The starting design was an 81-residue helical minibinder directed against a NifU-like protein from the Terrabacteria group.

Target sequence: MPIFNNELMRATILSHYENPYHKETPQNADEFLHIHLTSSGCIDNLTLYLKVEKDKVIKGYFDGFGCTISIASTSILLEMIEGMNVDEVLKIIAEYKKMLSGEPYDEAILNEAVVFANTVRQPSRIKCATIGWDGVAELIANHKTEENHND

Starting binder sequence: GLSNASLEAIFRRLVKAFKERPDLLFEFLLQFGQPDLLDAIRNDASEEALRAVIRKNYPEASEEEFEKIVRFFLRVQEALR

Computed backbone of the complex, before any changes:
Amino acid sequence: MPIFNNELMRATILSHYENPYHKETPQNADEFLHIHLTSSGCIDNLTLYLKVEKDKVIKGYFDGFGCTISIASTSILLEMIEGMNVDEVLKIIAEYKKMLSGEPYDEAILNEAVVFANTVRQPSRIKCATIGWDGVAELIANHKTEENHND
Amino acid sequence: GLSNASLEAIFRRLVKAFKERPDLLFEFLLQFGQPDLLDAIRNDASEEALRAVIRKNYPEASEEEFEKIVRFFLRVQEALR
């Protein structure tokens, strides 16, 4: 079955590239956490927007331009995490990084993101596949730090 | 291989994507070298005809794998109606 699975993985990546989830600058962008993302290994120039309330991801958006892998992986992430608790999101990001580093990982947690298991075996492609994921992790970390200081 | 949970998530995503953008399905099937499967889906072929085309395009698939492929394309065909 490897041929059909590889076809599904490629189709999924391209579908997210052609019709990305929430790829636009959101209305009231000032109400979102945001971060500008670039990668030395890709042409990526993306901005990530994340709204977090009571430790839950309410909505995520991204905008800009990038390669197939960076756009598709960011799209998959944002669709997956909408409605999730931030601690759960961090666990998913950690598992995704295990997959991309060749460590054992729980495929069921990664859900749709497993489509990158065969696509990103080269170091330069790993950066493109993680750029949005690192961005979300950074925004969550900054949110937690601010929340602790305000309490 | 992919777990059943991951395959189901992929199936749901692709069925939705192809319903919204049938041109993407057609492009993928042409890129996969499967114009006869494309034609079968476009013409709303019977399940029997679809199975025959899938068997031809995936002759090395086990029976379990074959049934998964059939279920995927039946879901796609239904979504395009």

Binder helix 1 laid Ile10, Phe11 and Leu14 against target Leu8, while its Arg13 formed salt bridges with target Glu79 and Glu112. Helix 2 met the target between Glu7 and Glu18, and helix 5 gathered Ile69, Phe72 and Phe73 around target Phe4. All structures and effects on binding were computational predictions, not measurements. Each trial modified the working design, meaning the best design up to that point.

## Trial 1

L2P, A9E and Q34N were combined. Binder Leu2 had contacted target Asn5, Met9, Glu107 and Val114, whereas Ala9 and Gln34 only grazed the target. Predicted binding was greatly reduced. Pro2 no longer reached target Glu107 or Val114, and Glu9 met Asn111. Lost packing or repulsion from nearby target Glu112 may have contributed.

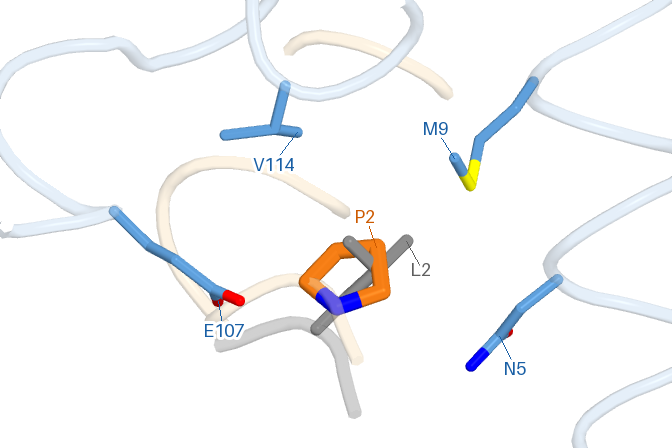
L2P is shown with the old side chain in gray, the new in orange, and target Asn5, Met9, Glu107 and Val114 in blue. Dashes in these pictures mark polar contacts in a single prediction; some don't hold up in repeat predictions, and the text doesn't count them.

## Trial 2

L14T, F72R and F73Q altered binder Leu14, which lay against target Leu8, Ala11 and Thr12, and the helix 5 rings beside target Phe4. The set was predicted to be severely damaging. No reliable binding arrangement emerged, plausibly because polar groups replaced much of the hydrophobic interface.

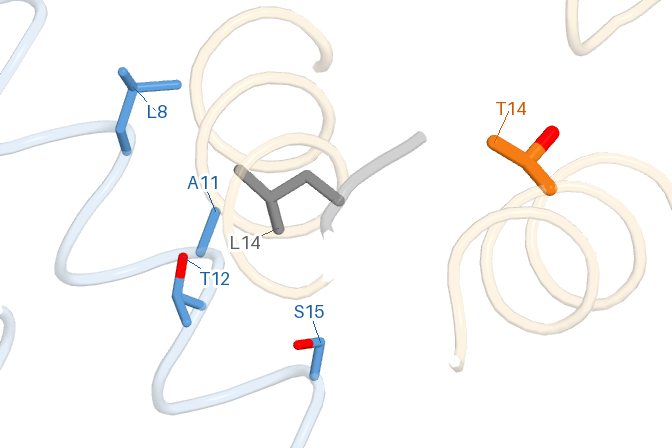
L14T is overlaid on the earlier design's pose, beside target Leu8, Ala11, Thr12 and Ser15.

## Trial 3

F73Q alone replaced a ring resting on target Phe4. Predicted binding fell sharply. Gln73 scarcely reached Phe4, and binder Phe11 and Leu14 lost contact with target Leu8, suggesting that an aromatic residue here also helped seat helix 1.

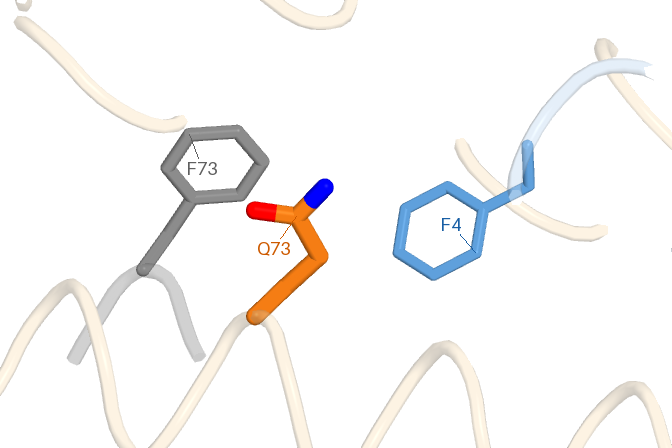
F73Q is shown beside target Phe4.

## Trial 4

E65L replaced a glutamate that lay against target Met1 and hydrogen-bonded to its backbone. The replacement was predicted to be strongly damaging. Leu65 only brushed target Phe4, and binder Ile69 lost contact with Met1. A leucine side chain cannot hydrogen-bond and may have suited this edge of the site poorly.

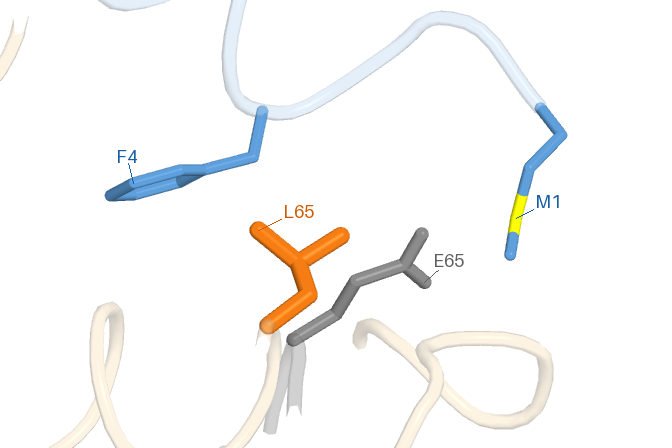
E65L appears with target Met1 and Phe4.

## Trial 5

R21Y changed a loop residue in marginal contact with target Glu18 and Asn19. Predicted binding was reduced. Tyr21 settled against Asn19 and binder Leu24 reached target Ser15, so the contacts did not explain the decline.

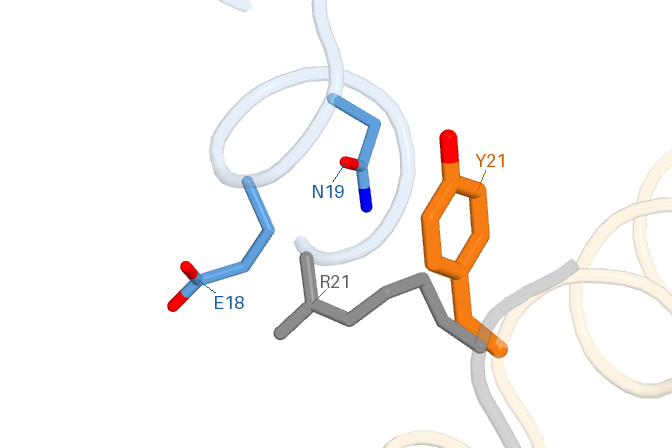
R21Y is drawn with target Glu18 and Asn19.

## Trial 6

L14G, A17M, L24A and F28L changed residues facing the target helix from Leu8 to Glu18, among which binder Ala17 made only faint contact with Ser15. Predicted binding was much reduced, and the binder could not be placed with confidence. Smaller side chains may have hollowed out the interface, and glycine may have destabilized helix 1.

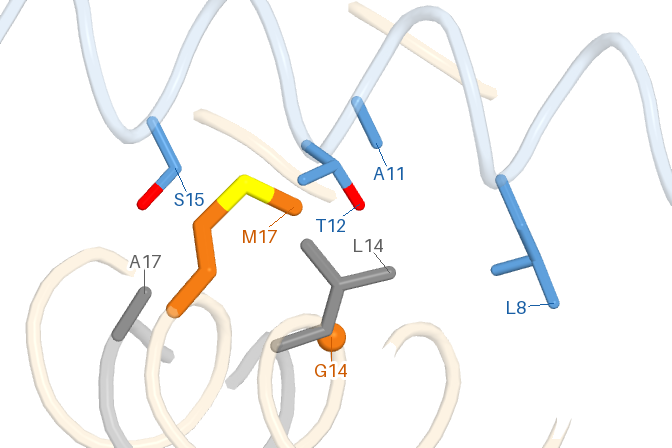
L14G and A17M appear with target Leu8, Ala11, Thr12 and Ser15.

## Trial 7

F72M exchanged the ring that touched target Phe4 and Leu8. This single replacement was predicted to be highly damaging and left the complex uncertain. Methionine is nonpolar but flexible, so the position probably needed an aromatic shape as well as hydrophobicity.

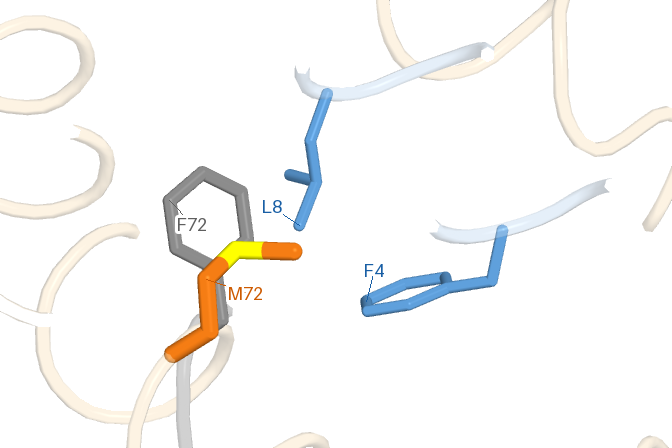
F72M is shown with target Phe4 and Leu8.

## Trial 8

L24R, F28Y and E65I were introduced together. Binder Leu24 had touched target Glu18, Phe28 had covered target Ala11 and Leu14, and Glu65 had engaged Met1. A large reduction in predicted binding followed. No dependable pose was obtained, although trial 4 suggested that a nonpolar residue at position 65 contributed.

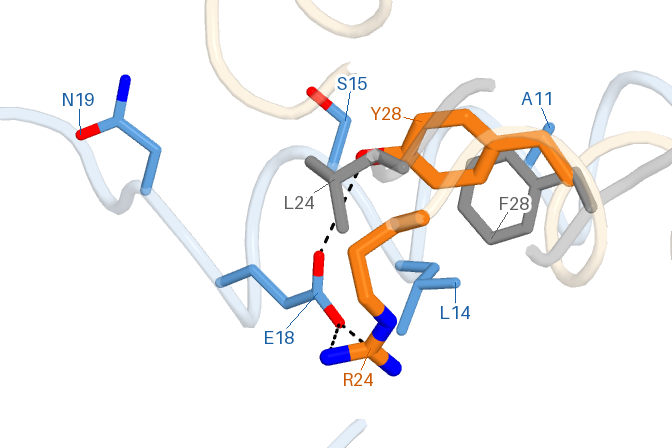
F28Y and L24R appear with target Ala11, Leu14, Ser15, Glu18 and Asn19.

## Trial 9

Q34R replaced a loop glutamine that only skimmed target Glu7. Predicted binding improved, and the variant became the working design. Arg34 formed a salt bridge with Glu7, probably because its length and positive charge suited the carboxylate. Binder Ile69 lost its contact with target Met1.

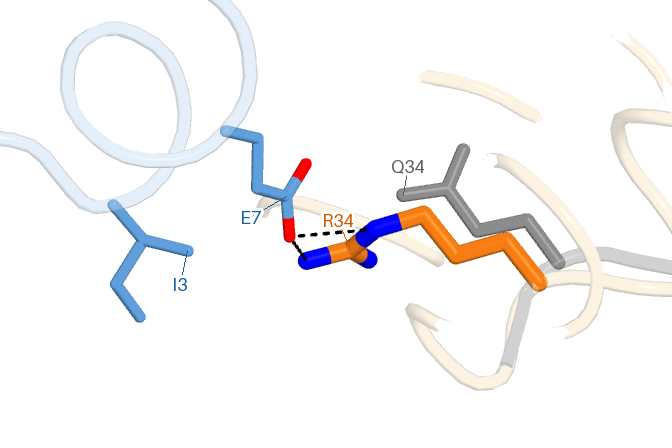
Q34R is drawn with target Ile3 and Glu7.

## Trial 10

The replacements were A9F, F11H, F28Q and F73Y. Binder Ala9 had grazed target Asn111, Phe11 had touched Phe4 and Leu8, Phe28 had covered target Ala11 and Leu14, and Phe73 had met Phe4. The combination was predicted to be advantageous and was carried forward.

Phe9 lay against target Asn111 and Glu112, Tyr73 stayed on Phe4, and His11 made no persistent contact. Gln28 preserved the earlier packing and hydrogen-bonded to target Ser15 and the Ala11 backbone. Such gains may have outweighed the losses, which included binder Arg13's contact with target His16, but no replacement could be credited individually.

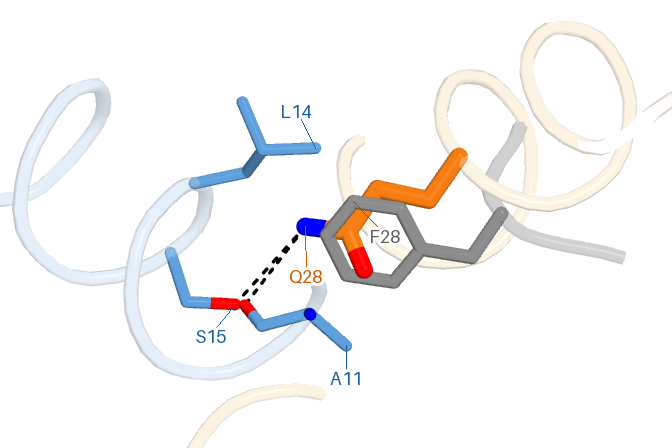
F28Q is shown with target Ala11, Leu14 and Ser15.

## Trial 11

R34I replaced the arginine paired with target Glu7. Predicted binding dropped steeply, and no trustworthy pose remained. Isoleucine cannot form a salt bridge, which supported the inference that charge pairing mattered here.

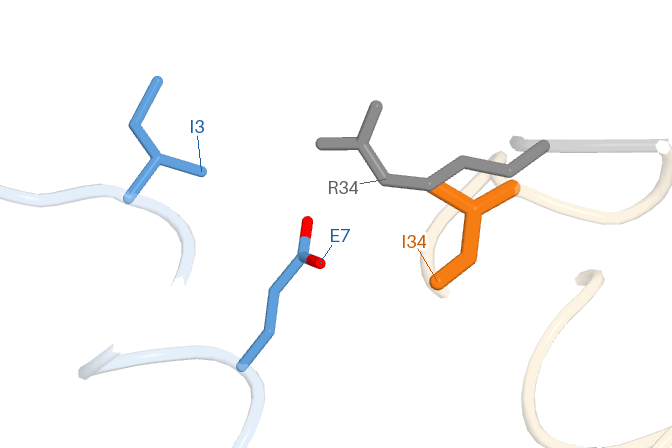
R34I is superimposed on the earlier design's pose, with target Ile3 and Glu7.

## Trial 12

I10A, L24K and I69G were combined. Binder Ile10 had contacted target Leu8, Val114 and Val115, Leu24 had met Ser15 and Glu18, and Ile69 had touched Phe4. The set was predicted to be very damaging. Placement of the binder became uncertain, perhaps because shortening both isoleucines removed nonpolar packing.

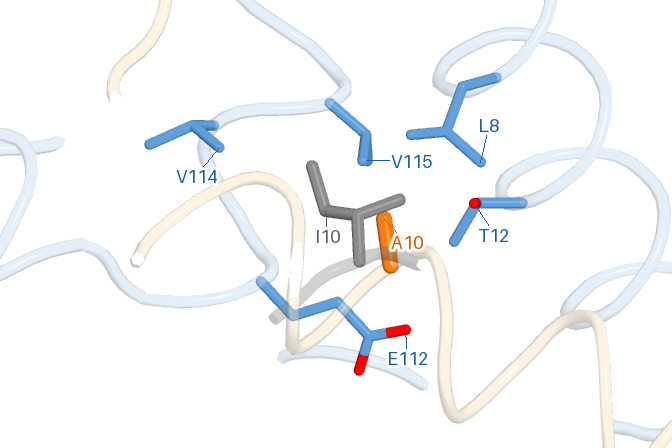
I10A appears with target Leu8, Thr12, Glu112, Val114 and Val115.

## Trial 13

This trial comprised S3R, F9E, F32L and D44N. Binder Ser3 had hydrogen-bonded to target Glu107, Phe9 had covered Asn111 and Glu112, and Phe32 had spanned Glu7, Arg10 and Ala11; Asp44 had no lasting contact. Predicted binding was greatly reduced.

Arg3 kept only the backbone bond, Glu9 touched only Asn111, Leu32 reached only Glu7, and Asn44 remained unengaged. The narrower packing probably cost more than a new hydrogen bond from binder Gln31 to target Arg10 recovered.

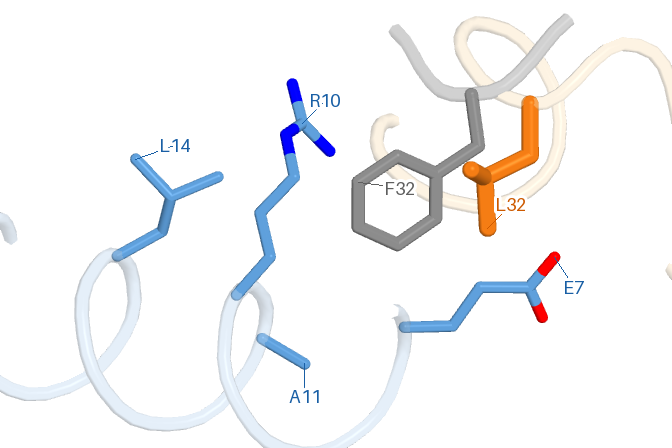
F32L is drawn with target Glu7, Arg10, Ala11 and Leu14.

## Trial 14

S3R, L14H and Q28N changed the serine bonded to target Glu107, the leucine against Leu8, Ala11 and Thr12, and the glutamine bonded to Ala11 and Ser15. Together they were predicted to be severely damaging, with no reliable pose. Histidine may have been too polar for its site, and asparagine too short to preserve the hydrogen bonds.

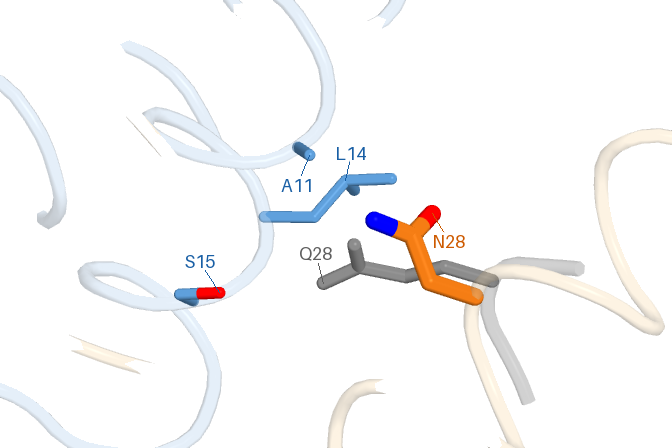
Q28N is overlaid on the earlier design's pose, beside target Ala11, Leu14 and Ser15.

## Trial 15

L38A, F72Y and R75S were made together. Of the old residues, only Phe72 had consistently touched the target, at Phe4 and Leu8. Predicted binding was improved, and all three entered the working design.

Tyr72 retained that packing, consistent with a preference for an aromatic ring, while Ala38 and Ser75 stayed unengaged. Binder Glu65 shifted from target Pro2 to Met1, hydrogen-bonding to its backbone. The source of the gain was not isolated.

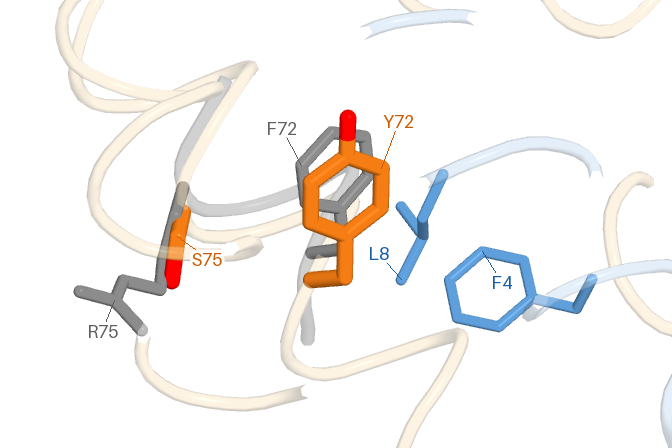
F72Y and R75S are shown with target Phe4 and Leu8.

## Trial 16

Helix 1 received L7F, F9W, I10F and R13L. Binder Leu7 had touched target Asn5, Phe9 had covered Asn111 and Glu112, Ile10 had met Leu8, Val114 and Val115, and Arg13 had paired with Glu79 and Glu112. Predicted binding was sharply reduced.

Phe7 reached target Phe4 and Leu8, but Trp9 lost Asn111, Phe10 lost Leu8, and Leu13 merely touched Glu112. Binder Ser6 also lost its hydrogen bond to target Glu107. The missing salt bridges and added bulk were both plausible causes.

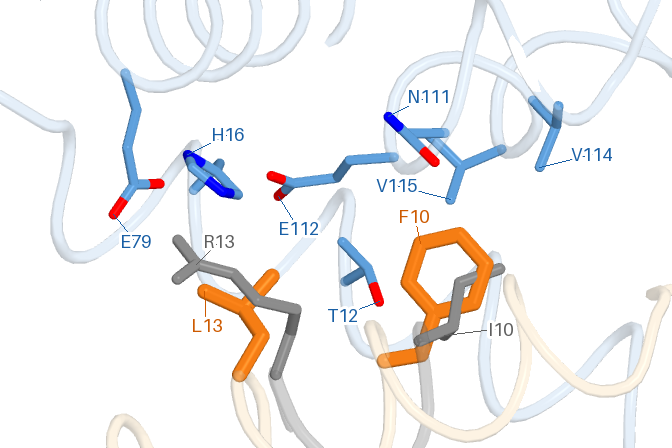
I10F and R13L appear with target residues including Glu79, Glu112, Val114 and Val115.

## Trial 17

S3G, R21Y, I69P and Y73Q altered the serine bonded to target Glu107, the arginine near Glu18 and Asn19, and helix 5 residues against Phe4. The set was predicted to be strongly damaging and gave no convincing complex. Tyr21 and Gln73 had each reduced predicted binding alone, and proline may additionally have distorted helix 5.

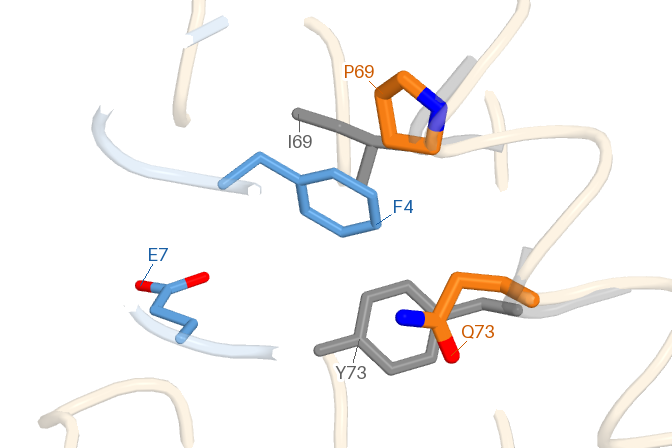
I69P and Y73Q are drawn with target Phe4 and Glu7.

## Trial 18

I69R replaced an isoleucine lying against target Phe4. Predicted binding was essentially unchanged, and the working design kept Ile69. Arg69 still contacted Phe4, probably through its aliphatic stem. Binder His11 gained contact with target Leu8 as Ile10 lost it, and Glu65 released target Met1, suggesting that this particular contact was dispensable.

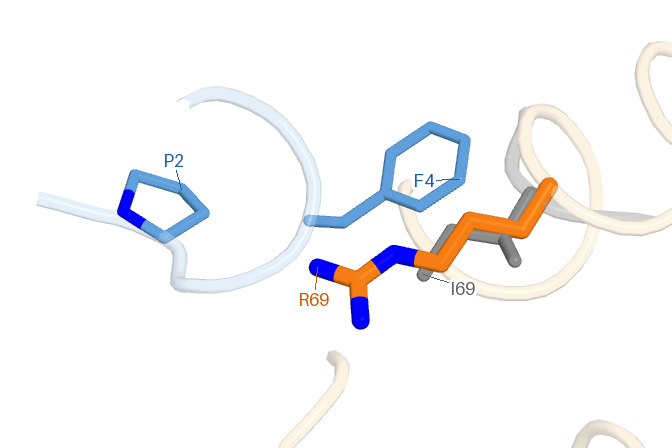
I69R is shown with target Pro2 and Phe4.

## Trial 19

L7P changed a helix 1 leucine that touched target Asn5. The replacement was predicted to be damaging. Pro7 made no sustained contact, binder Leu2 left target Met9 and Val114, and Ser3 lost its backbone bond to Glu107. Proline may have disturbed the start of the helix and the preceding loop.

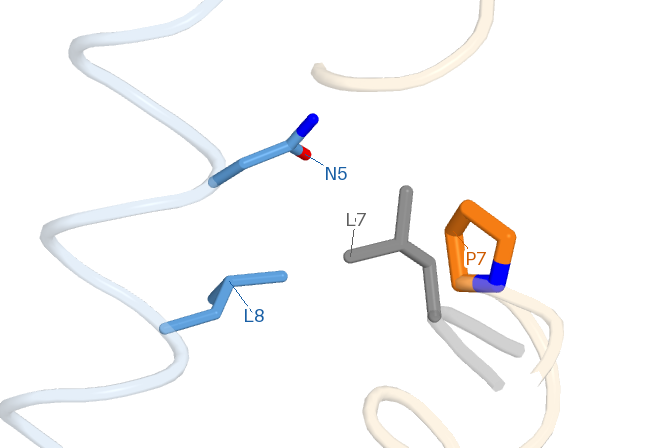
L7P appears with target Asn5 and Leu8.

## Final design and target preferences

The best design came from trial 15 and carried A9F, F11H, F28Q, Q34R, L38A, F72Y, F73Y and R75S. Its predicted binding was greatly improved over the start, and its interface was modelled with confidence.

Final binder sequence: GLSNASLEFIHRRLVKAFKERPDLLFEQLLQFGRPDLADAIRNDASEEALRAVIRKNYPEASEEEFEKIVRYYLSVQEALR

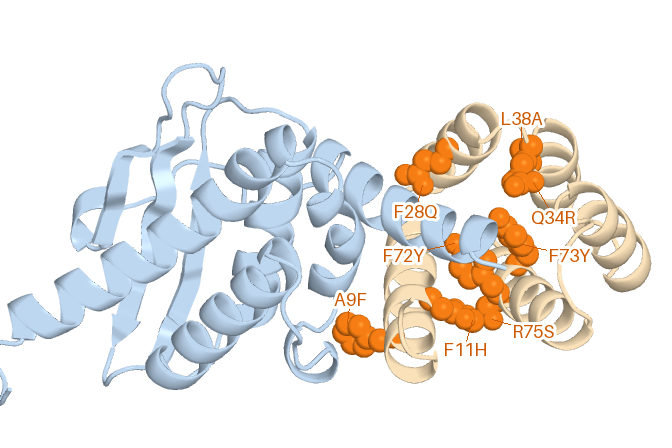
The final complex is shown with the target in pale blue, the binder in pale orange, and side chains differing from the start as orange spheres.

The predictions favored aromatic residues at binder positions 72 and 73 against target Phe4, arginine at 34 opposite target Glu7, and glutamate over a branched nonpolar residue at 65. Single replacements supported each of these preferences and showed that arginine was tolerated at 69.

Evidence from combined replacements was less direct. It favored binder Ile10 and Leu14 around target Leu8, Phe9 over target Asn111 and Glu112, Arg13 beside target Glu79 and Glu112, a hydrogen-bonding Gln28 near target Ser15, and a broad Phe32 across target Glu7 to Leu14. The predictions disfavored proline in the contacting helices, tyrosine at 21, and combinations that shrank the central hydrophobic residues or placed glutamate at 9.